# Reading an antibody interface on an anti-sigma factor antagonist

The surface covered in this study is a patch of helix and loop on a bacterial anti-sigma factor antagonist, where nonpolar side chains lie among polar and charged ones. The binder is an antibody Fv. All structures and binding effects here are computed estimates that experiments would have to confirm.

Target: MMFSKTVEGDAIRIEISGQLDSMTAPELRPSFEALLQENPKRIVLDLSGLRLIDSSGVGAIVSLFKQVRAAGGAFEVVGVQGQPRSIFQVLRLDRVFNIA

Starting heavy and light chains: VH: DVQLQESGPSLVKPSQTLSLTCSVTGDSVTSDYWSWIRKFPGNRLEYMGYVSKSGSTYYNPSLKSRISITRDTSKNQYYLDLNSVTTEDTATYYCANFDLDYWGQGTLVTVSA VL: DIVLTQSPATLSVTPGNSVSLSCRASQSVLISLHWYQQKSHESPRLLIKYASERESGIPSRFRGRGRGTRFRLSINSVETEDFGMYFCQQAFTRNFTFGGGTKLEIK

In silico complex, binder last:
């Protein structure tokens, strides 16, 4: 699992690739907490490199989404495909994250 | 279209290392995740592991101390090494992509004295 | 590991009749369950992905359904080319696992 953060204009772009599951989701928590303390106005979560996600990974993303929105920020998910796309569709998260 | 072909010895002696090559055509070995799967006598399939786009690996825990998956980007190939084989490692070995929708033809490897 | 149990182990059928194959998972895999056919001396062929999506080129007589822990593959009006082994596979976790297979044979 790889994580990167880039500031792009008024947005913060977060890239996650590889696998996001019970073994790797805990590795994201410090980075997500630091991100939330910045009170970001717009997050673009790029999942184009994500090959697998489980309930732990979904929980991590949903938690981030809720906290960004509660602080008044915008949050979108782009590039999701394969197994993660099927998981998001079954859980009806595709409309929540504005997935095209 | 992606095509995969396994190559290597068909007979390996116990305690030796089983080494196989997968040649990839129609795609770059760095453009996807690439898998090894084996089928035992009696039709049991076992996922062995993969090499990722970045070159990192995942191995089935049942094989972790014995398995290595590597690649050579200049030859557009990836490899399986399985150490310390026994007769229980006799199987047909397949290479495949990560989504398991493209498979090689398979190669039977017999482990026998 | 997520254990996939396929039943029956062997299914004898006269061509033209319809069959249903079962796959049960030891824990939920949501819809991350795929079906493969393997004929003698051939590689596995992906039939159905994500429980119900037919792969390109797969005849419409093959239908998948299910969610969670219980999945079925139906073959309407079995044809002679359909005999062989059928495997389910979960892709919910990175440690992919396969069912033990169902052999479809001529009655």
């Amino acid at each position: 699992m790889m994580f990167s953060k880039t500031v792009e204009g008024d947005a913060i772009r977060i890239e996650i690739s590889g696998q996001l599951d019970s073994m790797t989701a805990p590795e994201l928590r410090p980075s997500f907490e630091a991100l939330l303390q910045e009170n970001p106005k717009r997050i673009v979560l790029d999942l184009s490199g994500l090959r697998l996600i489980d309930s732990s990974g979904v929980g991590a993303i949903v938690s981030l989404f809720k906290q960004v929105r509660a602080a008044g920020g915008a949050f979108e998910v782009v590039g999701v495909q394969g197994q993660p796309r099927s998981i998001f569709q079954v859980l009806r998260l595709d409309r929540v994250f504005n997935i095209a | 279209d992606v095509q995969l072909q396994e190559s290597g010895p068909s007979l390996v002696k116990p305690s030796q290392t089983l080494s196989l090559t997968c040649s990839v055509t129609g795609d770059s070995v760095t453009s996807d995740y690439w898998s090894w799967i084996r089928k035992f006598p009696g039709n049991r399939l076992e996922y062995m592991g993969y090499v990722s786009k970045s070159g990192s690996t995942y191995y089935n825990p049942s094989l972790k101390s014995r398995i290595s998956i590597t690649r050579d980007t200049s030859k557009n190939q990836y490899y399986l090494d399985l150490n310390s084989v026994t007769t229980e490692d006799t199987a047909t070995y397949y290479c495949a992509n990560f989504d398991l929708d493209y498979w090689g033809q398979g190669t039977l490897v017999t482990v026998s004295a | 590991d997520i254990v996939l149990t396929q039943s029956p182990a062997t299914l004898s059928v006269t061509p033209g009749n319809s069959v249903s194959l079962s796959c049960r998972a030891s824990q939920s895999v949501l819809i991350s369950l795929h079906w493969y056919q393997q004929k003698s001396h051939e590689s596995p062929r992906l039939l159905i992905k994500y429980a119900s999506e037919r792969e390109s080129g797969i005849p419409s007589r093959f239908r998948g359904r299910g969610r969670g822990t219980r999945f079925r593959l139906s073959i309407n009006s079995v044809e002679t080319e359909d005999f062989g082994m059928y495997f389910c596979q979960q892709a919910f976790t990175r440690n992919f696992t396969f069912g033990g297979g169902t052999k479809l044979e001529i009655k």

Numbering is sequential along each chain, not by an antibody scheme, and residues marked heavy or light belong to the binder. Each mutant is made from the current lead, initially the starting design, and compared with it.

## Mutant 1

After light Thr93→Leu, does the binder bind the target more or less avidly?

Result: Far less avidly, the prediction says. The threonine, in CDR-L3, only grazes target Leu52, and the leucine mutant cannot be placed reliably on the target. So faint a contact does not explain the loss, though threonine may help shape the loop.

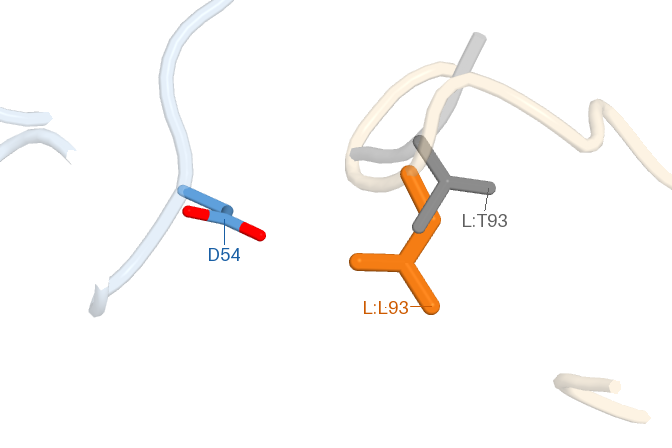
Light Thr93→Leu near target Asp54, with the old side chain gray, the new one orange and the target's residues blue. Here and below, any dashes link polar atoms that lie close in one sampled model; the text follows the consensus of the predictions, so the two can differ.

## Mutant 2

Does the light Ile31→Phe mutant lose affinity for the target?

Result: Yes, a large loss is predicted. The CDR-L1 isoleucine rests against Ser86 and Val90 on a target helix. With phenylalanine no dependable binding arrangement emerges, perhaps because the ring is too bulky for the space.

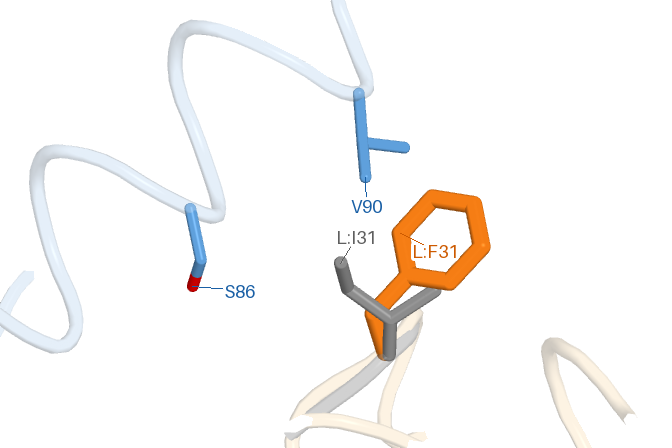
Light Ile31→Phe, laid onto the earlier design's pose, with target Ser86 and Val90.

## Mutant 3

Evaluate light Arg94→Gln: better binder, worse binder, or equivalent?

Result: A much worse binder, as modelled. This CDR-L3 arginine forms a salt bridge with target Asp21. Neutral, shorter glutamine leaves the binder's placement uncertain, suggesting that charge or reach matters here.

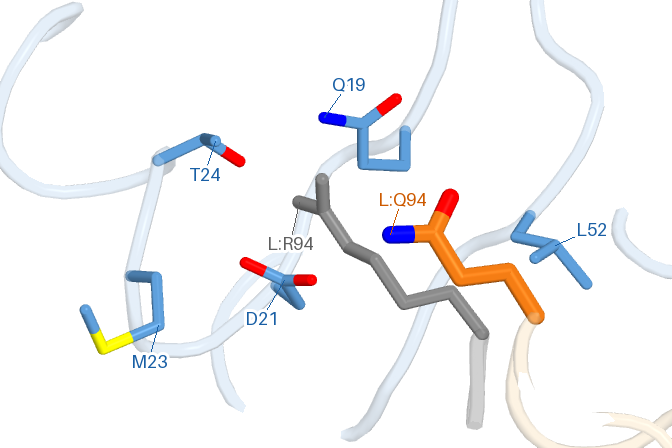
Light Arg94→Gln with target Gln19, Asp21, Met23, Thr24 and Leu52.

## Mutant 4

After light Ser32→Ala, is binding more or less avid?

Result: More avid, by prediction, and this mutant becomes the current lead. The CDR-L1 serine brushes target Gln83, Ser86 and Ile87, while alanine makes no lasting contact. The gain may come from removing a hydroxyl that lacks a good partner in a tight space.

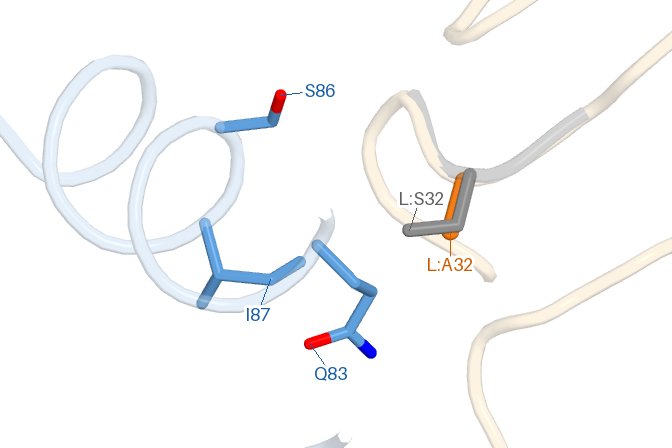
Light Ser32→Ala with target Gln83, Ser86 and Ile87.

## Mutant 5

Does light Phe92→Leu cost affinity?

Result: No, predicted affinity rises, and the mutation is carried forward. In CDR-L3, phenylalanine lies against target Asp54 and Ile87, and leucine keeps only Asp54 of these. Heavy Tyr50 also loses its hydrogen bond to target Gln19, and light Leu30 leaves target Val90 and Leu91. These losses do not explain the gain, although a smaller, flexible side chain may fit more easily.

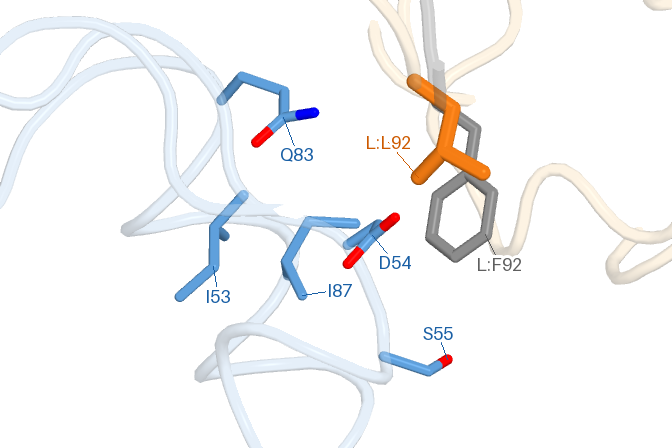
Light Phe92→Leu with target Ile53, Asp54, Ser55, Gln83 and Ile87.

## Mutant 6

Is light Leu30→Arg a better, worse or equivalent binder?

Result: Far worse, in the computation. The CDR-L1 leucine sits against target Ile87, whereas the arginine mutant finds no convincing position on the target. A long, charged side chain probably suits this nonpolar spot poorly.

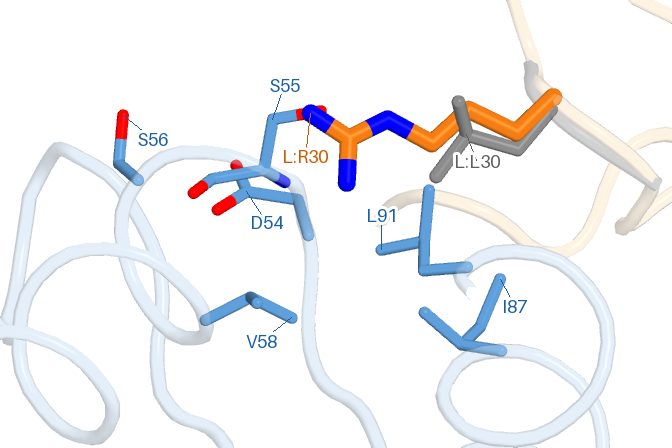
Light Leu30→Arg, laid onto the earlier design's pose, with target Asp54, Ser55, Ile87 and Leu91.

## Mutant 7

After light Leu30→Ile, does the binder bind more or less avidly?

Result: Much more avidly, as predicted, making this the current lead. Isoleucine keeps the contact with target Ile87, and neighboring light Ile31 now reaches that residue too. Branching closer to the backbone may settle CDR-L1 against the helix while preserving its nonpolar character.

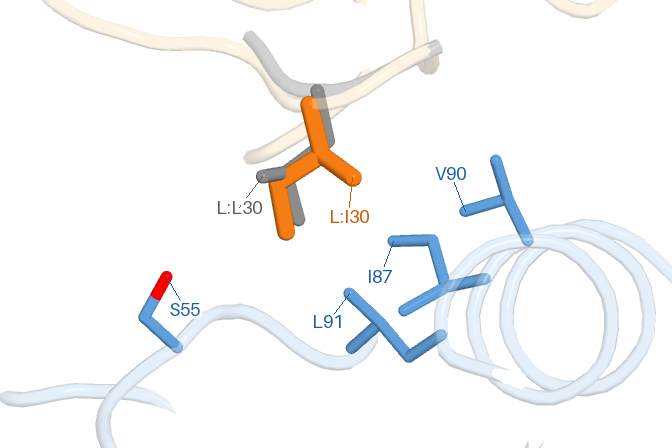
Light Leu30→Ile with target Ser55, Ile87, Val90 and Leu91.

## Mutant 8

Does the light Phe96→Asp mutant lose affinity?

Result: Yes, modelled affinity falls steeply. The CDR-L3 ring covers target Leu52, and with aspartate no trustworthy complex is found. The likely cost is replacing hydrophobic packing with a charge that prefers water.

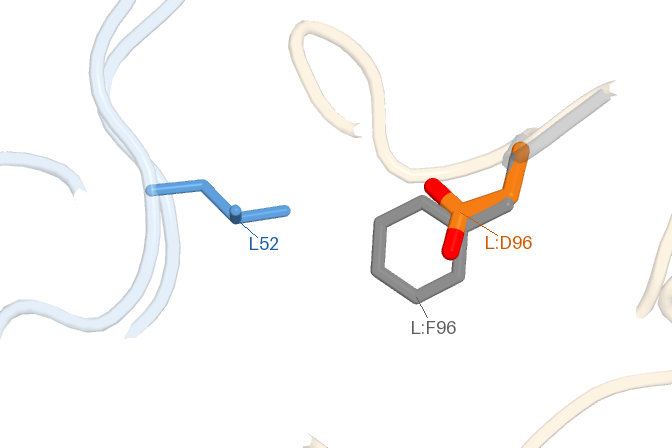
Light Phe96→Asp, laid onto the earlier design's pose, with target Leu52.

## Mutant 9

Evaluate light Ala32→Asn: better, worse, or equivalent?

Result: A far worse binder is predicted. Alanine hardly meets target Gln83, while asparagine presses against it and hydrogen-bonds to target Ser86. However, light Ile31 loses target Ile87 and Val90, heavy Tyr33 moves from target Arg51 to Gly18, and heavy Tyr50 engages target Gln19. The larger side chain seems to shift the whole interface, consistent with alanine outperforming serine.

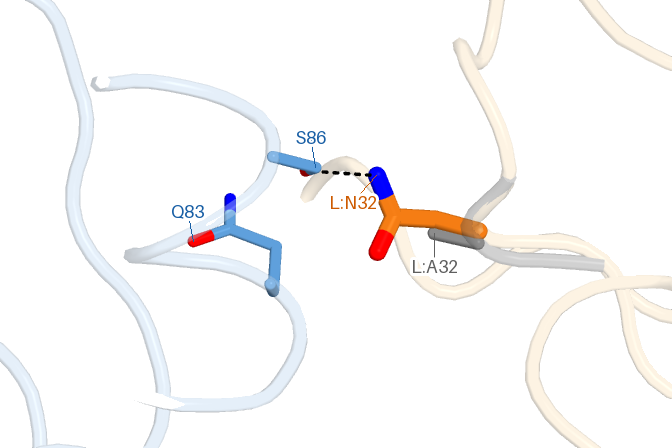
Light Ala32→Asn, with the old binder laid onto the new pose, beside target Gln83 and Ser86.

## Mutant 10

After heavy Asp32→Tyr, is the target bound more or less avidly?

Result: Much less avidly, according to the model. The CDR-H1 aspartate makes a salt bridge with target Arg51, and tyrosine has no persistent target contact. Losing the complementary charge is the probable cause.

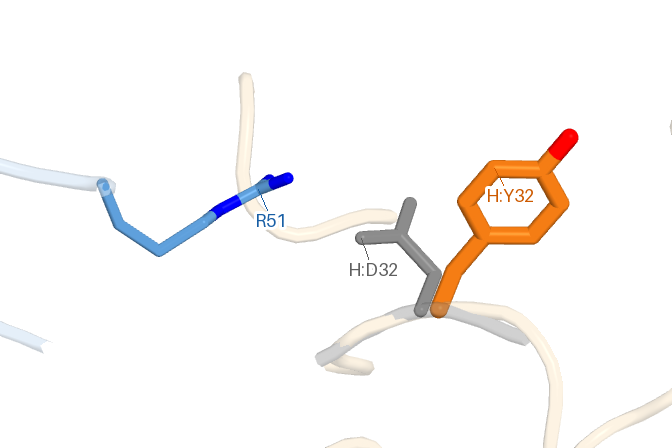
Heavy Asp32→Tyr with target Arg51.

## Mutant 11

Does heavy Tyr50→Thr give up affinity?

Result: Yes, the computed drop is large. The CDR-H2 tyrosine only skims target Gln19, and threonine holds no steady contact. Light Arg94 gains a salt bridge to target Asp21 and packing with Met23, but light Leu92 loses its backbone hydrogen bond to target Gln83, and light Phe96 leaves target Leu52. The ring may therefore brace neighboring CDR-L3.

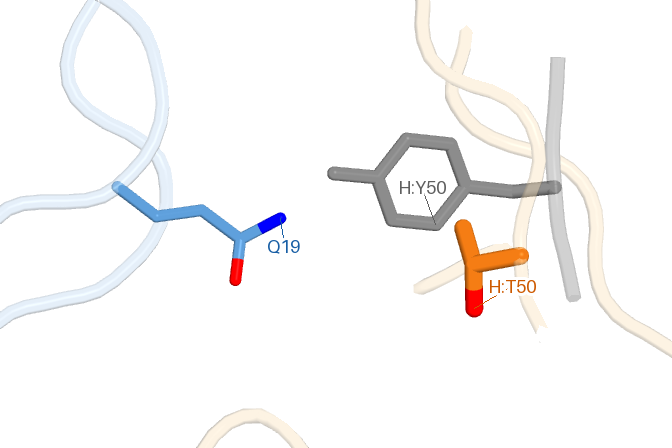
Heavy Tyr50→Thr with target Gln19.

## Mutant 12

Evaluate light Ile31→Ser: better, worse, or equivalent?

Result: About equivalent in predicted binding, so the current lead keeps isoleucine, which packs against target Ser86, Ile87 and Val90. Serine hydrogen-bonds to Ser86 and retains Val90. Meanwhile light Ile30 reaches target Val90 and Leu91, and heavy Tyr50 bonds to target Gln19. These gains may offset the lost packing, so a small side chain appears acceptable where phenylalanine is not.

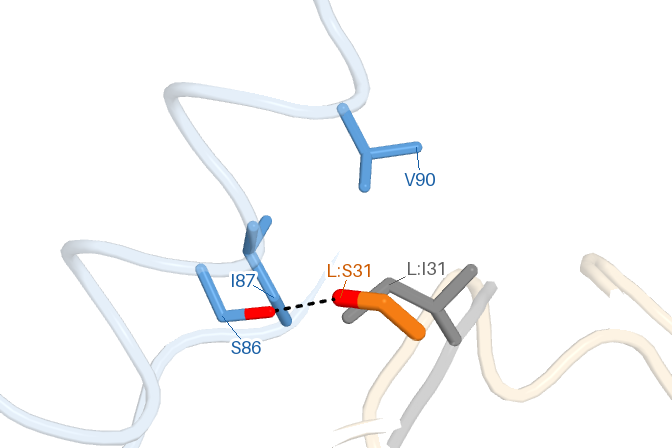
Light Ile31→Ser with target Ser86, Ile87 and Val90.

## Mutant 13

After heavy Tyr33→Phe, is binding more or less avid?

Result: Less avid, the model suggests. Either ring lies against target Arg51 from CDR-H1, so the contacts leave the decline unexplained. Tyrosine's hydroxyl may simply suit these polar surroundings better.

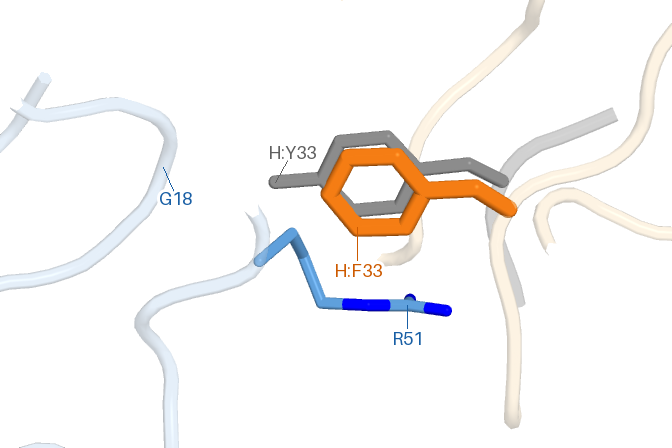
Heavy Tyr33→Phe with target Gly18 and Arg51.

## Mutant 14

Does the light Leu92→His mutant lose affinity?

Result: Yes, predicted affinity is greatly reduced. Histidine still meets target Asp54, but the backbone hydrogen bond to target Gln83 disappears, and heavy Phe98 leaves target Leu52. New contacts evidently do not compensate: heavy Tyr50 with target Gln19, light Ile30 with target Leu91, and light Arg94 with target Asp21. Given the phenylalanine result, this site seems to prefer an aliphatic side chain to a ring, especially a polar one.

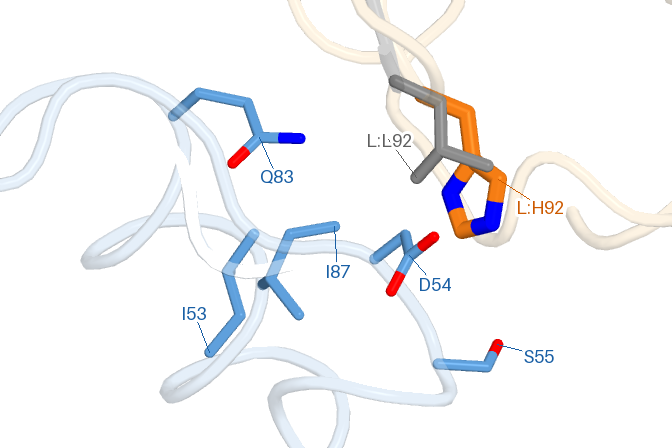
Light Leu92→His with target Ile53, Asp54, Ser55, Gln83 and Ile87.

## Mutant 15

Is light Ile31→Pro a better, worse or equivalent binder?

Result: A worse binder, by prediction. Proline keeps isoleucine's contacts with target Ser86, Ile87 and Val90, and light Ile30 gains target Leu91, so lost contacts are not the reason. Since serine is tolerated, proline's constrained backbone is a likelier cause than its size.

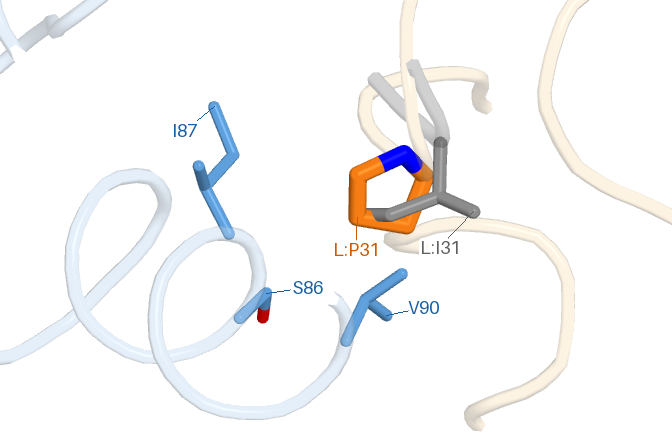
Light Ile31→Pro with target Ser86, Ile87 and Val90.

## Mutant 16

After heavy Phe98→Trp, does the binder bind more or less avidly?

Result: Far less avidly, as computed. Both CDR-H3 rings contact target Arg51 and Leu52. With tryptophan, though, heavy Asp99 loses its salt bridge to Arg51, and heavy Lys53 brings a like charge near that arginine. Light Leu92 loses its backbone bond to target Gln83, and light Phe96 leaves target Leu52. Heavy Tyr50 bonds to target Gln19 and light Arg94 pairs with target Asp21, but the larger ring appears to pry more valuable contacts apart.

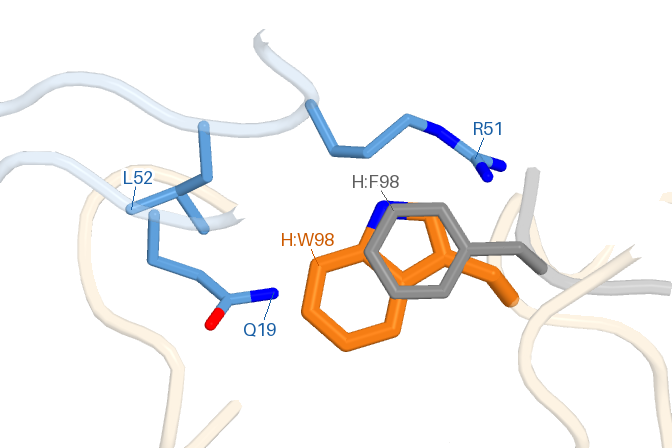
Heavy Phe98→Trp with target Gln19, Arg51 and Leu52.

## The final design

Mutant 7 is the best overall, combining light Ser32→Ala, Phe92→Leu and Leu30→Ile. It is predicted to bind far better than the starting design, with a confidently modelled interface.

Final sequences: VH: DVQLQESGPSLVKPSQTLSLTCSVTGDSVTSDYWSWIRKFPGNRLEYMGYVSKSGSTYYNPSLKSRISITRDTSKNQYYLDLNSVTTEDTATYYCANFDLDYWGQGTLVTVSA VL: DIVLTQSPATLSVTPGNSVSLSCRASQSVIIALHWYQQKSHESPRLLIKYASERESGIPSRFRGRGRGTRFRLSINSVETEDFGMYFCQQALTRNFTFGGGTKLEIK

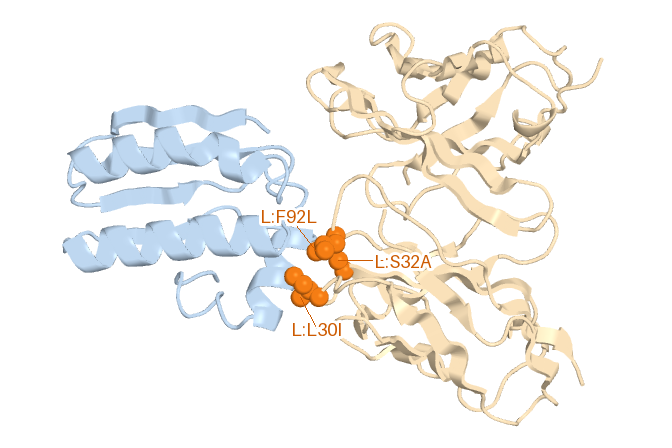
The whole final complex, with the target pale blue, the binder pale orange and the side chains that differ from the start as orange spheres.

## What this target wants

On the target's loops, the predictions favor surrounding Arg51 with acidic heavy Asp32 and Asp99 and aromatic heavy Tyr33 and Phe98. Target Leu52 takes hydrophobic cover from heavy Phe98 and light Phe96.

Along the target's helix, they favor light Ile30 against Ile87, isoleucine or serine at light 31, and a small alanine at light 32. Target Gln83 hydrogen-bonds to the backbone of light Ala91 and Leu92, whose aliphatic side chain meets target Asp54. Light Tyr50, Glu53 and Arg67 add contacts along this helix but are untested. Heavy Tyr50, light Thr93 and light Arg94 also look worth keeping.

The predictions disfavor charges at light 30 and 96, extra bulk at light 31, light 32 and heavy 98, proline at light 31, and histidine at light 92. A new hydrogen bond or salt bridge is not expected to help if it comes at the expense of the contacts around target Arg51, Leu52, Gln83 and Ile87.